Q: What is the target, and what does the starting design look like?

A: The target is a methylated-DNA-[protein]-cysteine S-methyltransferase DNA binding domain-containing protein from the Terrabacteria group, possibly just one domain of it.

Target: MNGTFHSVYEIVARIPEGKVATYGQIAQMLGKPRGARLVGWAMRAAPEHLDLPCHRVINRLGEMAPDYVFGGAHIQRALLEGEGVTFDRHGRVNMERHRWIG

Starting nanobody, numbered sequentially along the chain: EVQLLESGGGLVQPGGSLRLSCAASGRTFSIKAMGWFRQAPGKGREFVATIRDKKDRTYYGDSVKGRFTISRDNSKNTAYLQMNSLRAEDTAVYYCAAATKRRTLIFRPSSYDYWGQGTQVTVSS

A model of the two together, with the target as the first chain:
């Protein structure tokens, strides 16, 4: 279990500024294609000293995380906008432009 | 070292406004972000707002977005928090914070290296 969380953190740390990845994408990169929930739990457990770019991880629809994760969905959006990430008219990330190709 | 001094707190009626100031001194060239947190009695510190040195990007907590505005005067190494439409729930000690490293998650208290002593804001009818 801890080894799997470590692998999640290594992948998340590599997501470049201006790019995003989905929970399912990270799970697939771990060889666990049904492990998106596990990725979410790993990220909630992430040690703060790692300063992981957790804001760059989004759901498959390009939507922000629930309010309790970042102190608000608009905080995550603002962080992404500061990195040059753009959003469509429904408030979802422009995945064609910003999805990380791992 | 960085030292932070808050001012501008006080008593205000609901719907009123206050402007907080946070003056930074010392090694101010190392500051990458300045922000505000608040702590009401019996609660943990809540993120209020932060402004980064890069492009003066601003970030706000959900409970204050649209009512509070953070700004900075680079020539004075001072951050300001304009608080409008104040509510009883805004009553708290407000702490200025500064980060000397670029941190990804600016809403976390652990992202900030230096803290002021706090200034009381009380909103009562």
């Amino acid at each position: 279990m801890n080894g799997t969380f470590h692998s999640v953190y290594e992948i998340v740390a590599r997501i470049p500024e201006g790019k995003v990845a989905t929970y399912g994408q990270i799970a697939q990169m771990l060889g666990k294609p049904r492990g998106a929930r596990l990725v979410g739990w790993a990220m909630r457990a992430a040690p703060e000293h790692l300063d992981l770019p957790c804001h760059r991880v989004i759901n498959r629809l390009g939507e922000m995380a629930p309010d309790y994760v970042f102190g608000g969905a608009h905080i995550q959006r603002a962080l992404l906008e500061g990195e040059g990430v753009t959003f469509d008219r429904h408030g979802r990330v422009n995945m064609e432009r910003h999805r990380w190709i791992g | 070292e960085v030292q932070l001094l808050e001012s501008g707190g006080g008593l205000v009626q609901p719907g009123g406004s206050l402007r907080l100031s946070c003056a930074a001194s010392g090694r101010t060239f190392s500051i990458k972000a300045m922000g505000w947190f608040r702590q009401a009695p019996g609660k943990g510190r809540e993120f209020v707002a932060t402004i980064r040195d890069k492009k003066d990007r601003t970030y706000y907590g959900d409970s204050v977005k649209g009512r509070f505005t953070i700004s900075r005067d680079n020539s004075k190494n001072t951050a300001y928090l304009q608080m409008n439409s104040l509510r009883a729930e805004d009553t708290a000690v407000y702490y200025c914070a500064a980060a000397t490293k670029r941190r990804t998650l600016i809403f976390r208290p652990s992202s900030y290296d230096y803290w002021g002593q706090g200034t009381q804001v009380t909103v009562s009818s």

All structures and binding effects here are computed predictions, not measurements.

The binder's CDR3 lies against target E48, D51, P53, H55 and F70. From CDR2, Y59 rests on target A78 and L79, and R57 on G82. Framework residues meet target H74 and I75.

Q: Is L105Q, in CDR3, predicted to improve on the start?

A: Yes, and it becomes the reference, the best design so far. Leucine rests against target H55. Glutamine instead hydrogen-bonds to the backbone of target L52, while its own backbone bonds to D51. Binder R108 also gains a salt bridge with target E48. An amide seems suited to this loop's exposed backbone.

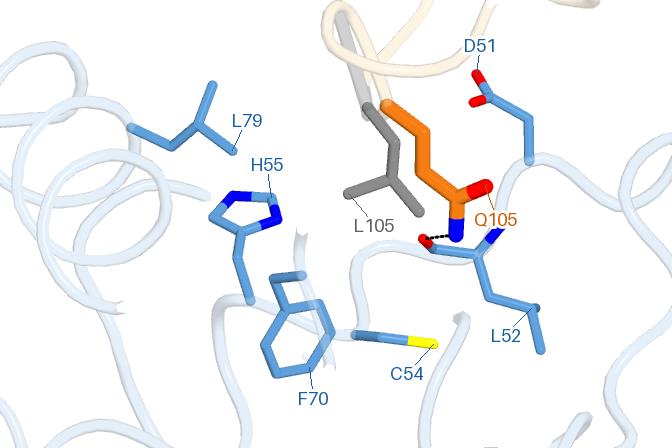
L105Q near target D51, L52 and H55, with the old side chain gray, the new one orange and target residues blue. Throughout, dashed lines are the polar contacts of just the one model drawn; only those that persist from model to model count as bonds in the text.

Q: With F107V, also in CDR3, is the candidate expected to bind more or less avidly than the reference?

A: Less avidly. Both side chains touch target F70 and I75, but the smaller valine probably covers this hydrophobic patch less fully.

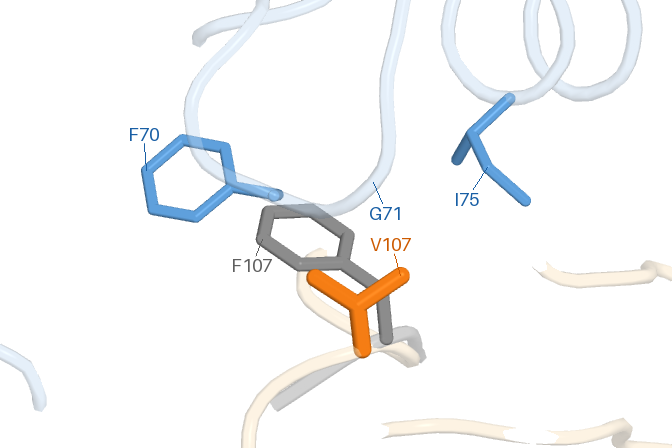
F107V beside target F70, G71 and I75.

Q: Gain, loss or no change from R102F with F107N?

A: A large predicted loss. Position 102, in CDR3, only grazes target D51 either way. N107 keeps target I75 but loses F70, and binder F47 and Q105 each lose a contact. A polar amide plausibly suits the patch poorly, though either change could be responsible.

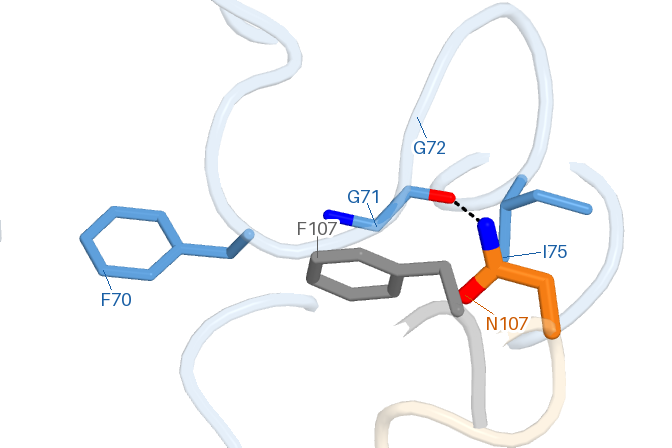
F107N beside target F70, G71, G72 and I75.

Q: Can F107Y with R108Q out-bind the reference?

A: No, it is predicted to fall short. Tyrosine keeps the contacts with target F70 and I75. Glutamine still touches target E48 but cannot form arginine's salt bridge. The missing charge is a likely cost, although the added hydroxyl may matter too.

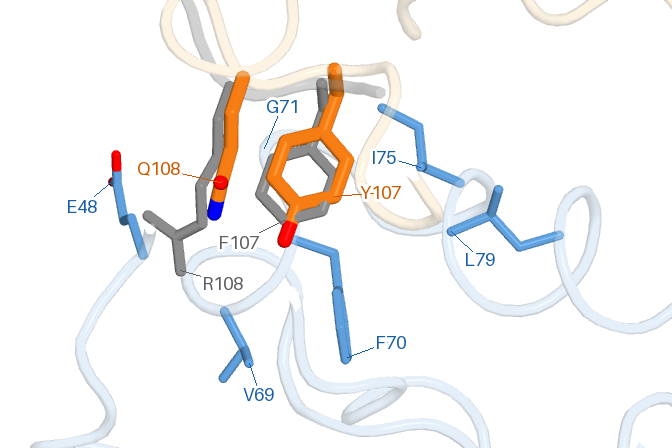
F107Y and R108Q near target E48, F70 and I75.

Q: Would F107L be an improvement?

A: No, a large step backward in the model. Leucine touches target I75 and L79 but leaves F70. Hydrophobicity alone appears insufficient here, and phenylalanine's shape probably matters.

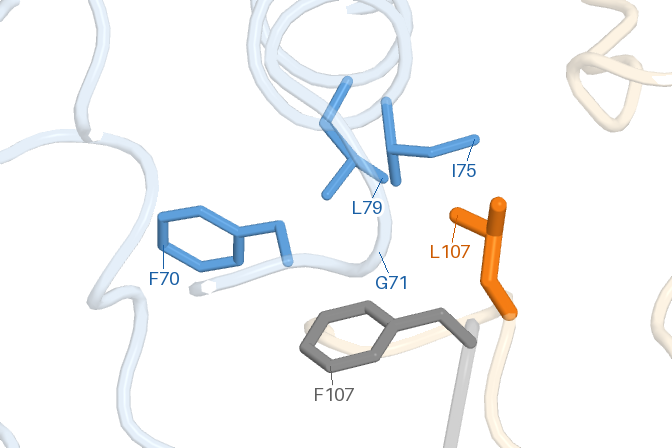
F107L among target F70, I75 and L79.

Q: Does R57L, in CDR2, make binding more or less avid?

A: Predicted binding is about equal, so the reference stays. Both side chains lie against target G82, suggesting that this contact needs no charge.

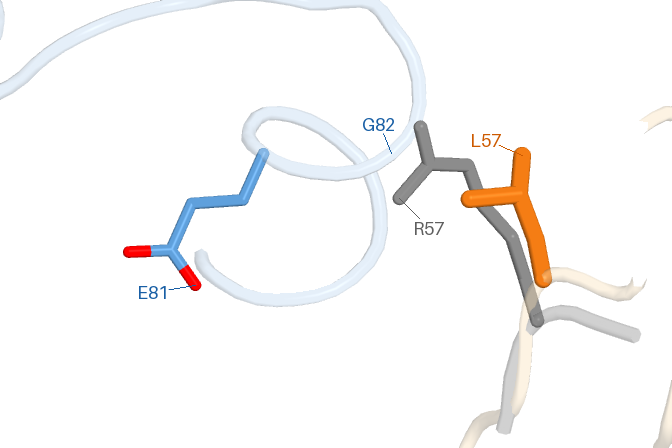
R57L beside target E81 and G82.

Q: Gain, loss or no change from F29S with T104L?

A: A predicted gain, and both changes carry forward. Position 29, in CDR1, has no lasting target contact either way. In CDR3, leucine gives up threonine's side-chain hydrogen bonds to target D51 and L52, keeps the backbone bond to D51, and nestles against D51, P53 and H55. Fuller packing may help, but neither change is tested alone.

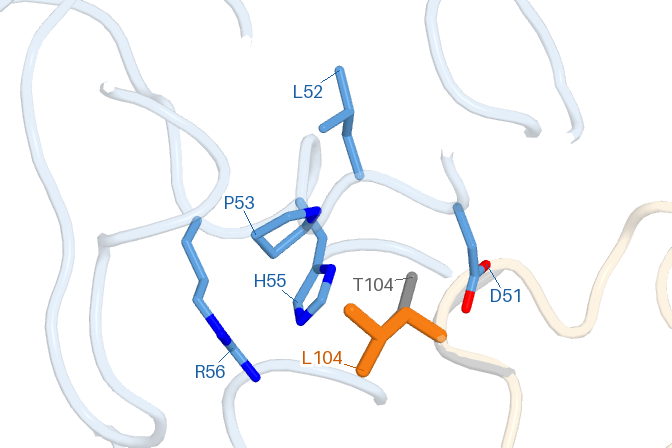
T104L against target D51, L52, P53 and H55.

Q: Can L104N out-bind that new reference?

A: Yes, by prediction it can, and it becomes the reference. Asparagine keeps leucine's contacts, adds packing on target L52, and hydrogen-bonds to the backbone of D51. It seems to combine fit with polarity. Elsewhere, binder R102 gains a salt bridge with target E17 and binder I106 reaches target L79, while F107 leaves target I75.

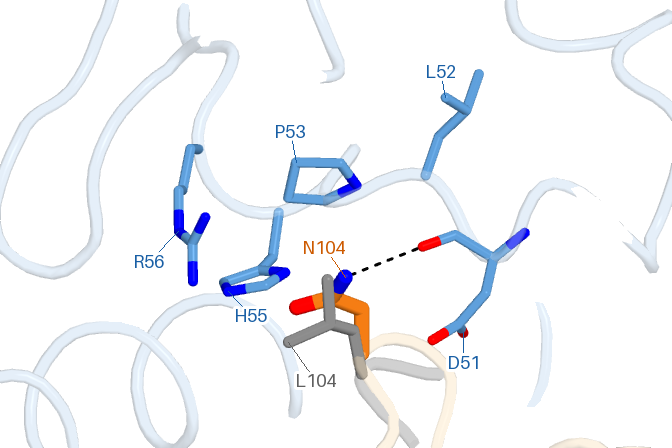
L104N against target D51, L52, P53 and H55.

Q: Is R52P, in the binder's CDR2, an improvement?

A: No, a predicted step backward. Arginine only brushes target L79, and proline makes no stable contact. The salt bridge from binder R102 to target E17 also disappears, hinting at an indirect effect.

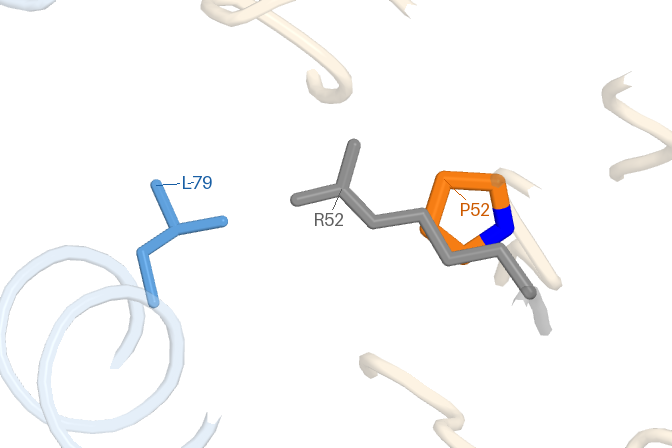
Binder R52P near target L79.

Q: And R52I: more or less avid?

A: Less avid, the model says. Isoleucine also loses the faint touch on target L79, which hardly explains the result. Since both replacements cost something, arginine may support the binder's loops or supply useful charge.

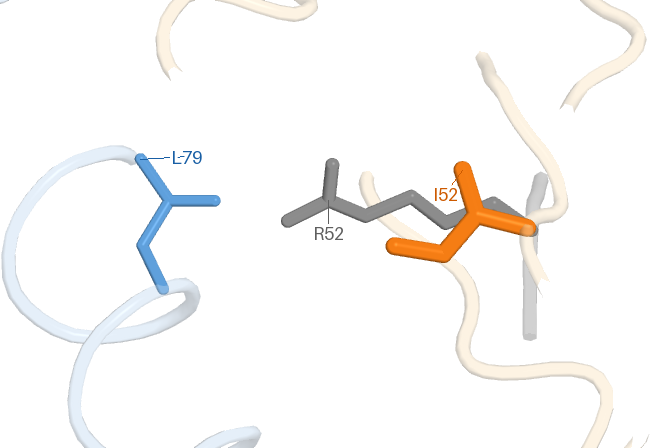
Binder R52I near target L79.

Q: Gain, loss or no change from R52Q with Y59H?

A: A large computed loss. Q52 has no lasting target contact, H59 keeps tyrosine's contacts with target A78 and L79, and binder F47 leaves target I75. Given the other changes at 52, histidine cannot take all the blame.

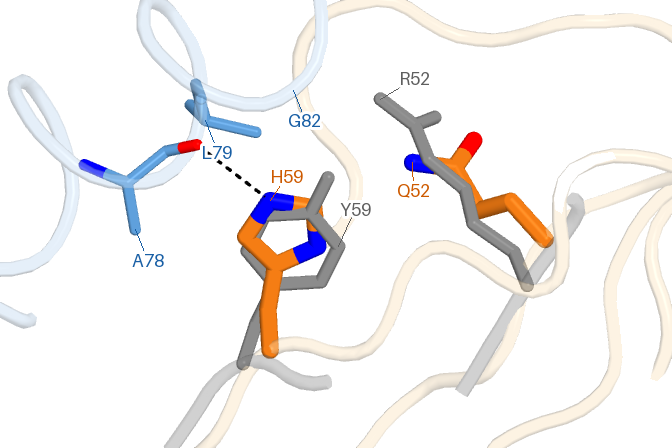
Y59H and R52Q near target A78, L79 and G82.

Q: Can Y59M with I106Y out-bind the reference?

A: No, it is predicted to fall far short. Methionine still touches target A78 and L79, but tyrosine at 106 loses isoleucine's hold on L79. Binder D62 also loses its hydrogen bond to target H74. The larger ring may not fit, though the two effects cannot be separated.

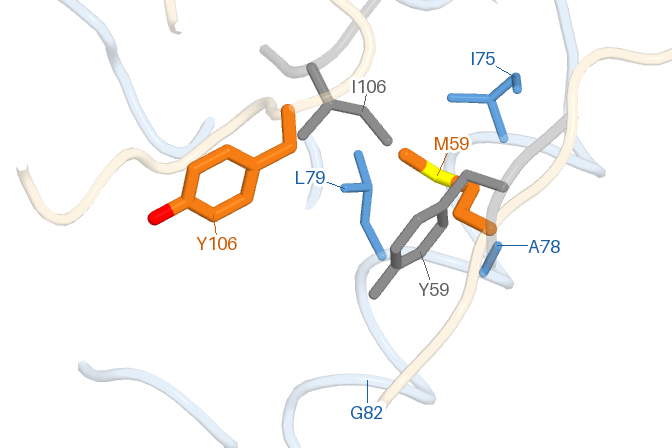
Y59M and I106Y near target I75, A78 and L79.

Q: Does Y59W with R103K improve things?

A: No, it is a large predicted setback. Lysine touches target D51 as arginine does. Tryptophan trades target A78 for G82 and hydrogen-bonds to the backbone of L79. Binder R52 and R57 gain salt bridges with target E17, but the framework loses its I75 contact and a hydrogen bond to H74. The bulkier ring may displace the binder, though it is not tested alone.

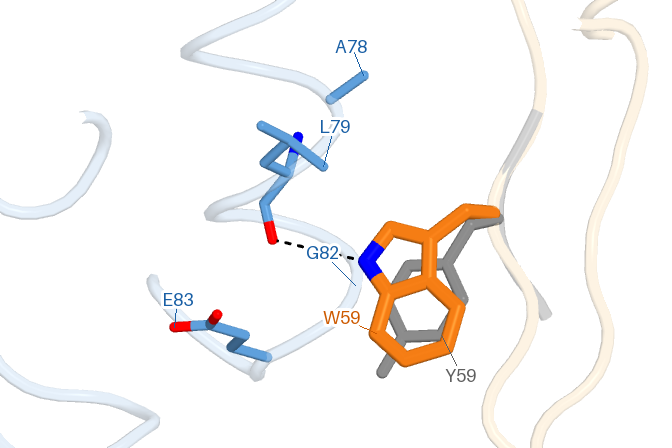
Y59W near target A78, L79, G82 and E83, with the old binder laid onto the new pose.

Q: Does N104G bind more or less avidly?

A: Far less avidly, by prediction, and the model cannot place the binder with confidence. Glycine removes the side chain that fits against target D51, L52, P53 and H55, and may also loosen CDR3.

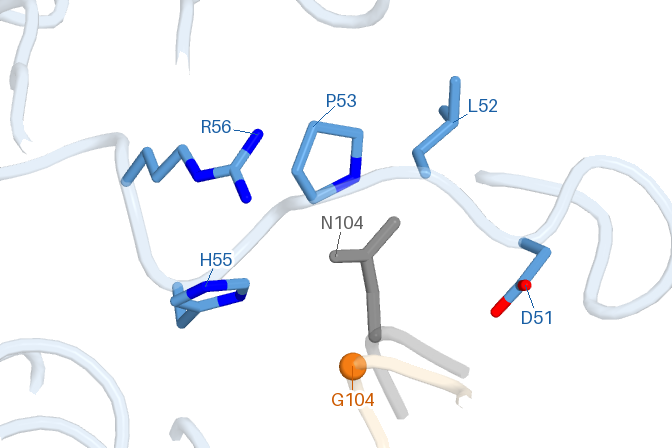
N104G near target D51, L52, P53 and H55.

Q: Gain, loss or no change from N104A?

A: A predicted loss, milder than with glycine. Alanine keeps the backbone bond to target D51 and touches D51 and P53. It lacks asparagine's extra hydrogen bond and its reach to L52 and H55, which probably accounts for the drop.

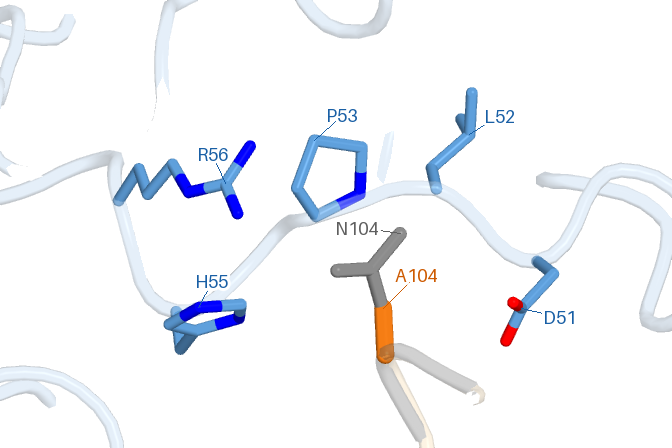
N104A near target D51, L52, P53 and H55.

Q: Can R108Y out-bind the reference?

A: No, it falls short in the model. Tyrosine lies against target E48 and F70 but forfeits the salt bridge. New hydrogen bonds elsewhere in CDR3 apparently do not compensate. As with the glutamine candidate, this suggests E48 prefers a positive partner.

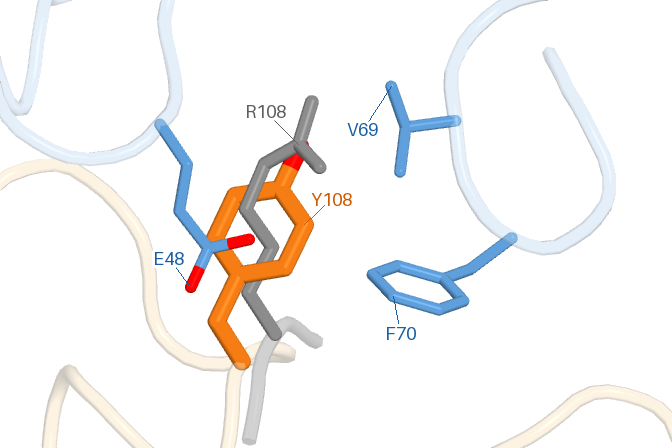
R108Y beside target E48, V69 and F70.

Q: Is I106T an improvement?

A: No, a large predicted step backward. The smaller, more polar threonine loses isoleucine's contact with target L79. Tyrosine loses it too, so a medium-sized aliphatic side chain seems to fit best.

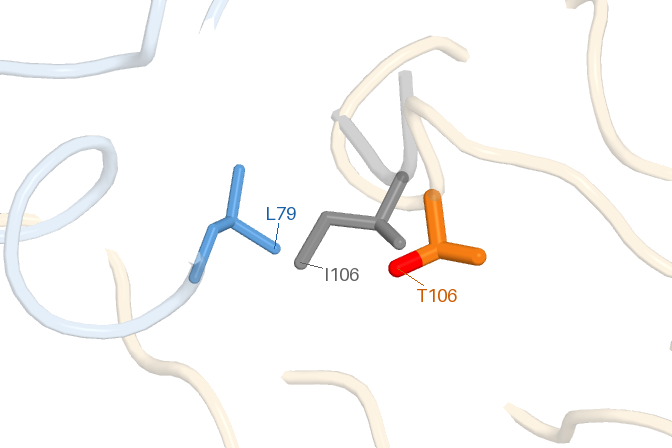
I106T near target L79.

Q: Which design comes out best overall?

A: The one carrying F29S, T104N and L105Q. It is predicted to bind far better than the start, with a confidently modelled interface.

Final design: EVQLLESGGGLVQPGGSLRLSCAASGRTSSIKAMGWFRQAPGKGREFVATIRDKKDRTYYGDSVKGRFTISRDNSKNTAYLQMNSLRAEDTAVYYCAAATKRRNQIFRPSSYDYWGQGTQVTVSS

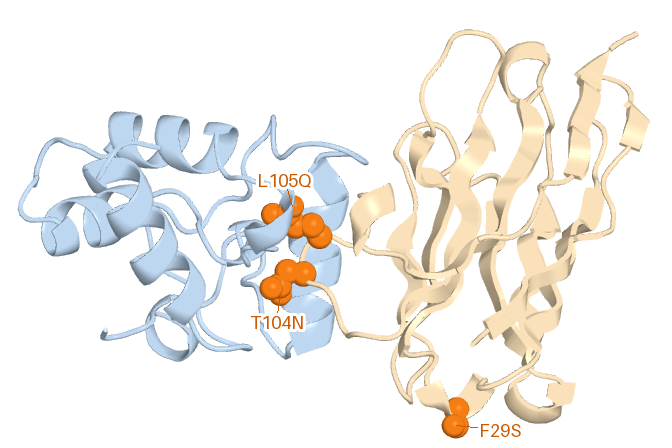
The final complex, with the target pale blue, the binder pale orange and side chains that differ from the start as orange spheres.

Q: So what does this target want from a binder?

A: The predictions favor a CDR3 that meets the target's stretch from D51 to H55 with amides: N104 for close fit and hydrogen bonding, and Q105 for bonding to the backbone. Beside them, they favor aliphatic I106 on target L79, aromatic F107 on target F70, and positive R108 opposite target E48.

Outside CDR3, they favor keeping binder R52 despite its scant contact, and the framework contacts with target H74 and I75. Y59 on target A78 and L79 also looks worth keeping, though its replacements all come paired with other changes. Binder position 57 tolerates leucine.

They disfavor shrinking 104 to alanine or glycine, making 106 small and polar, swapping the ring at 107 for an aliphatic side chain, and removing the charge at 108.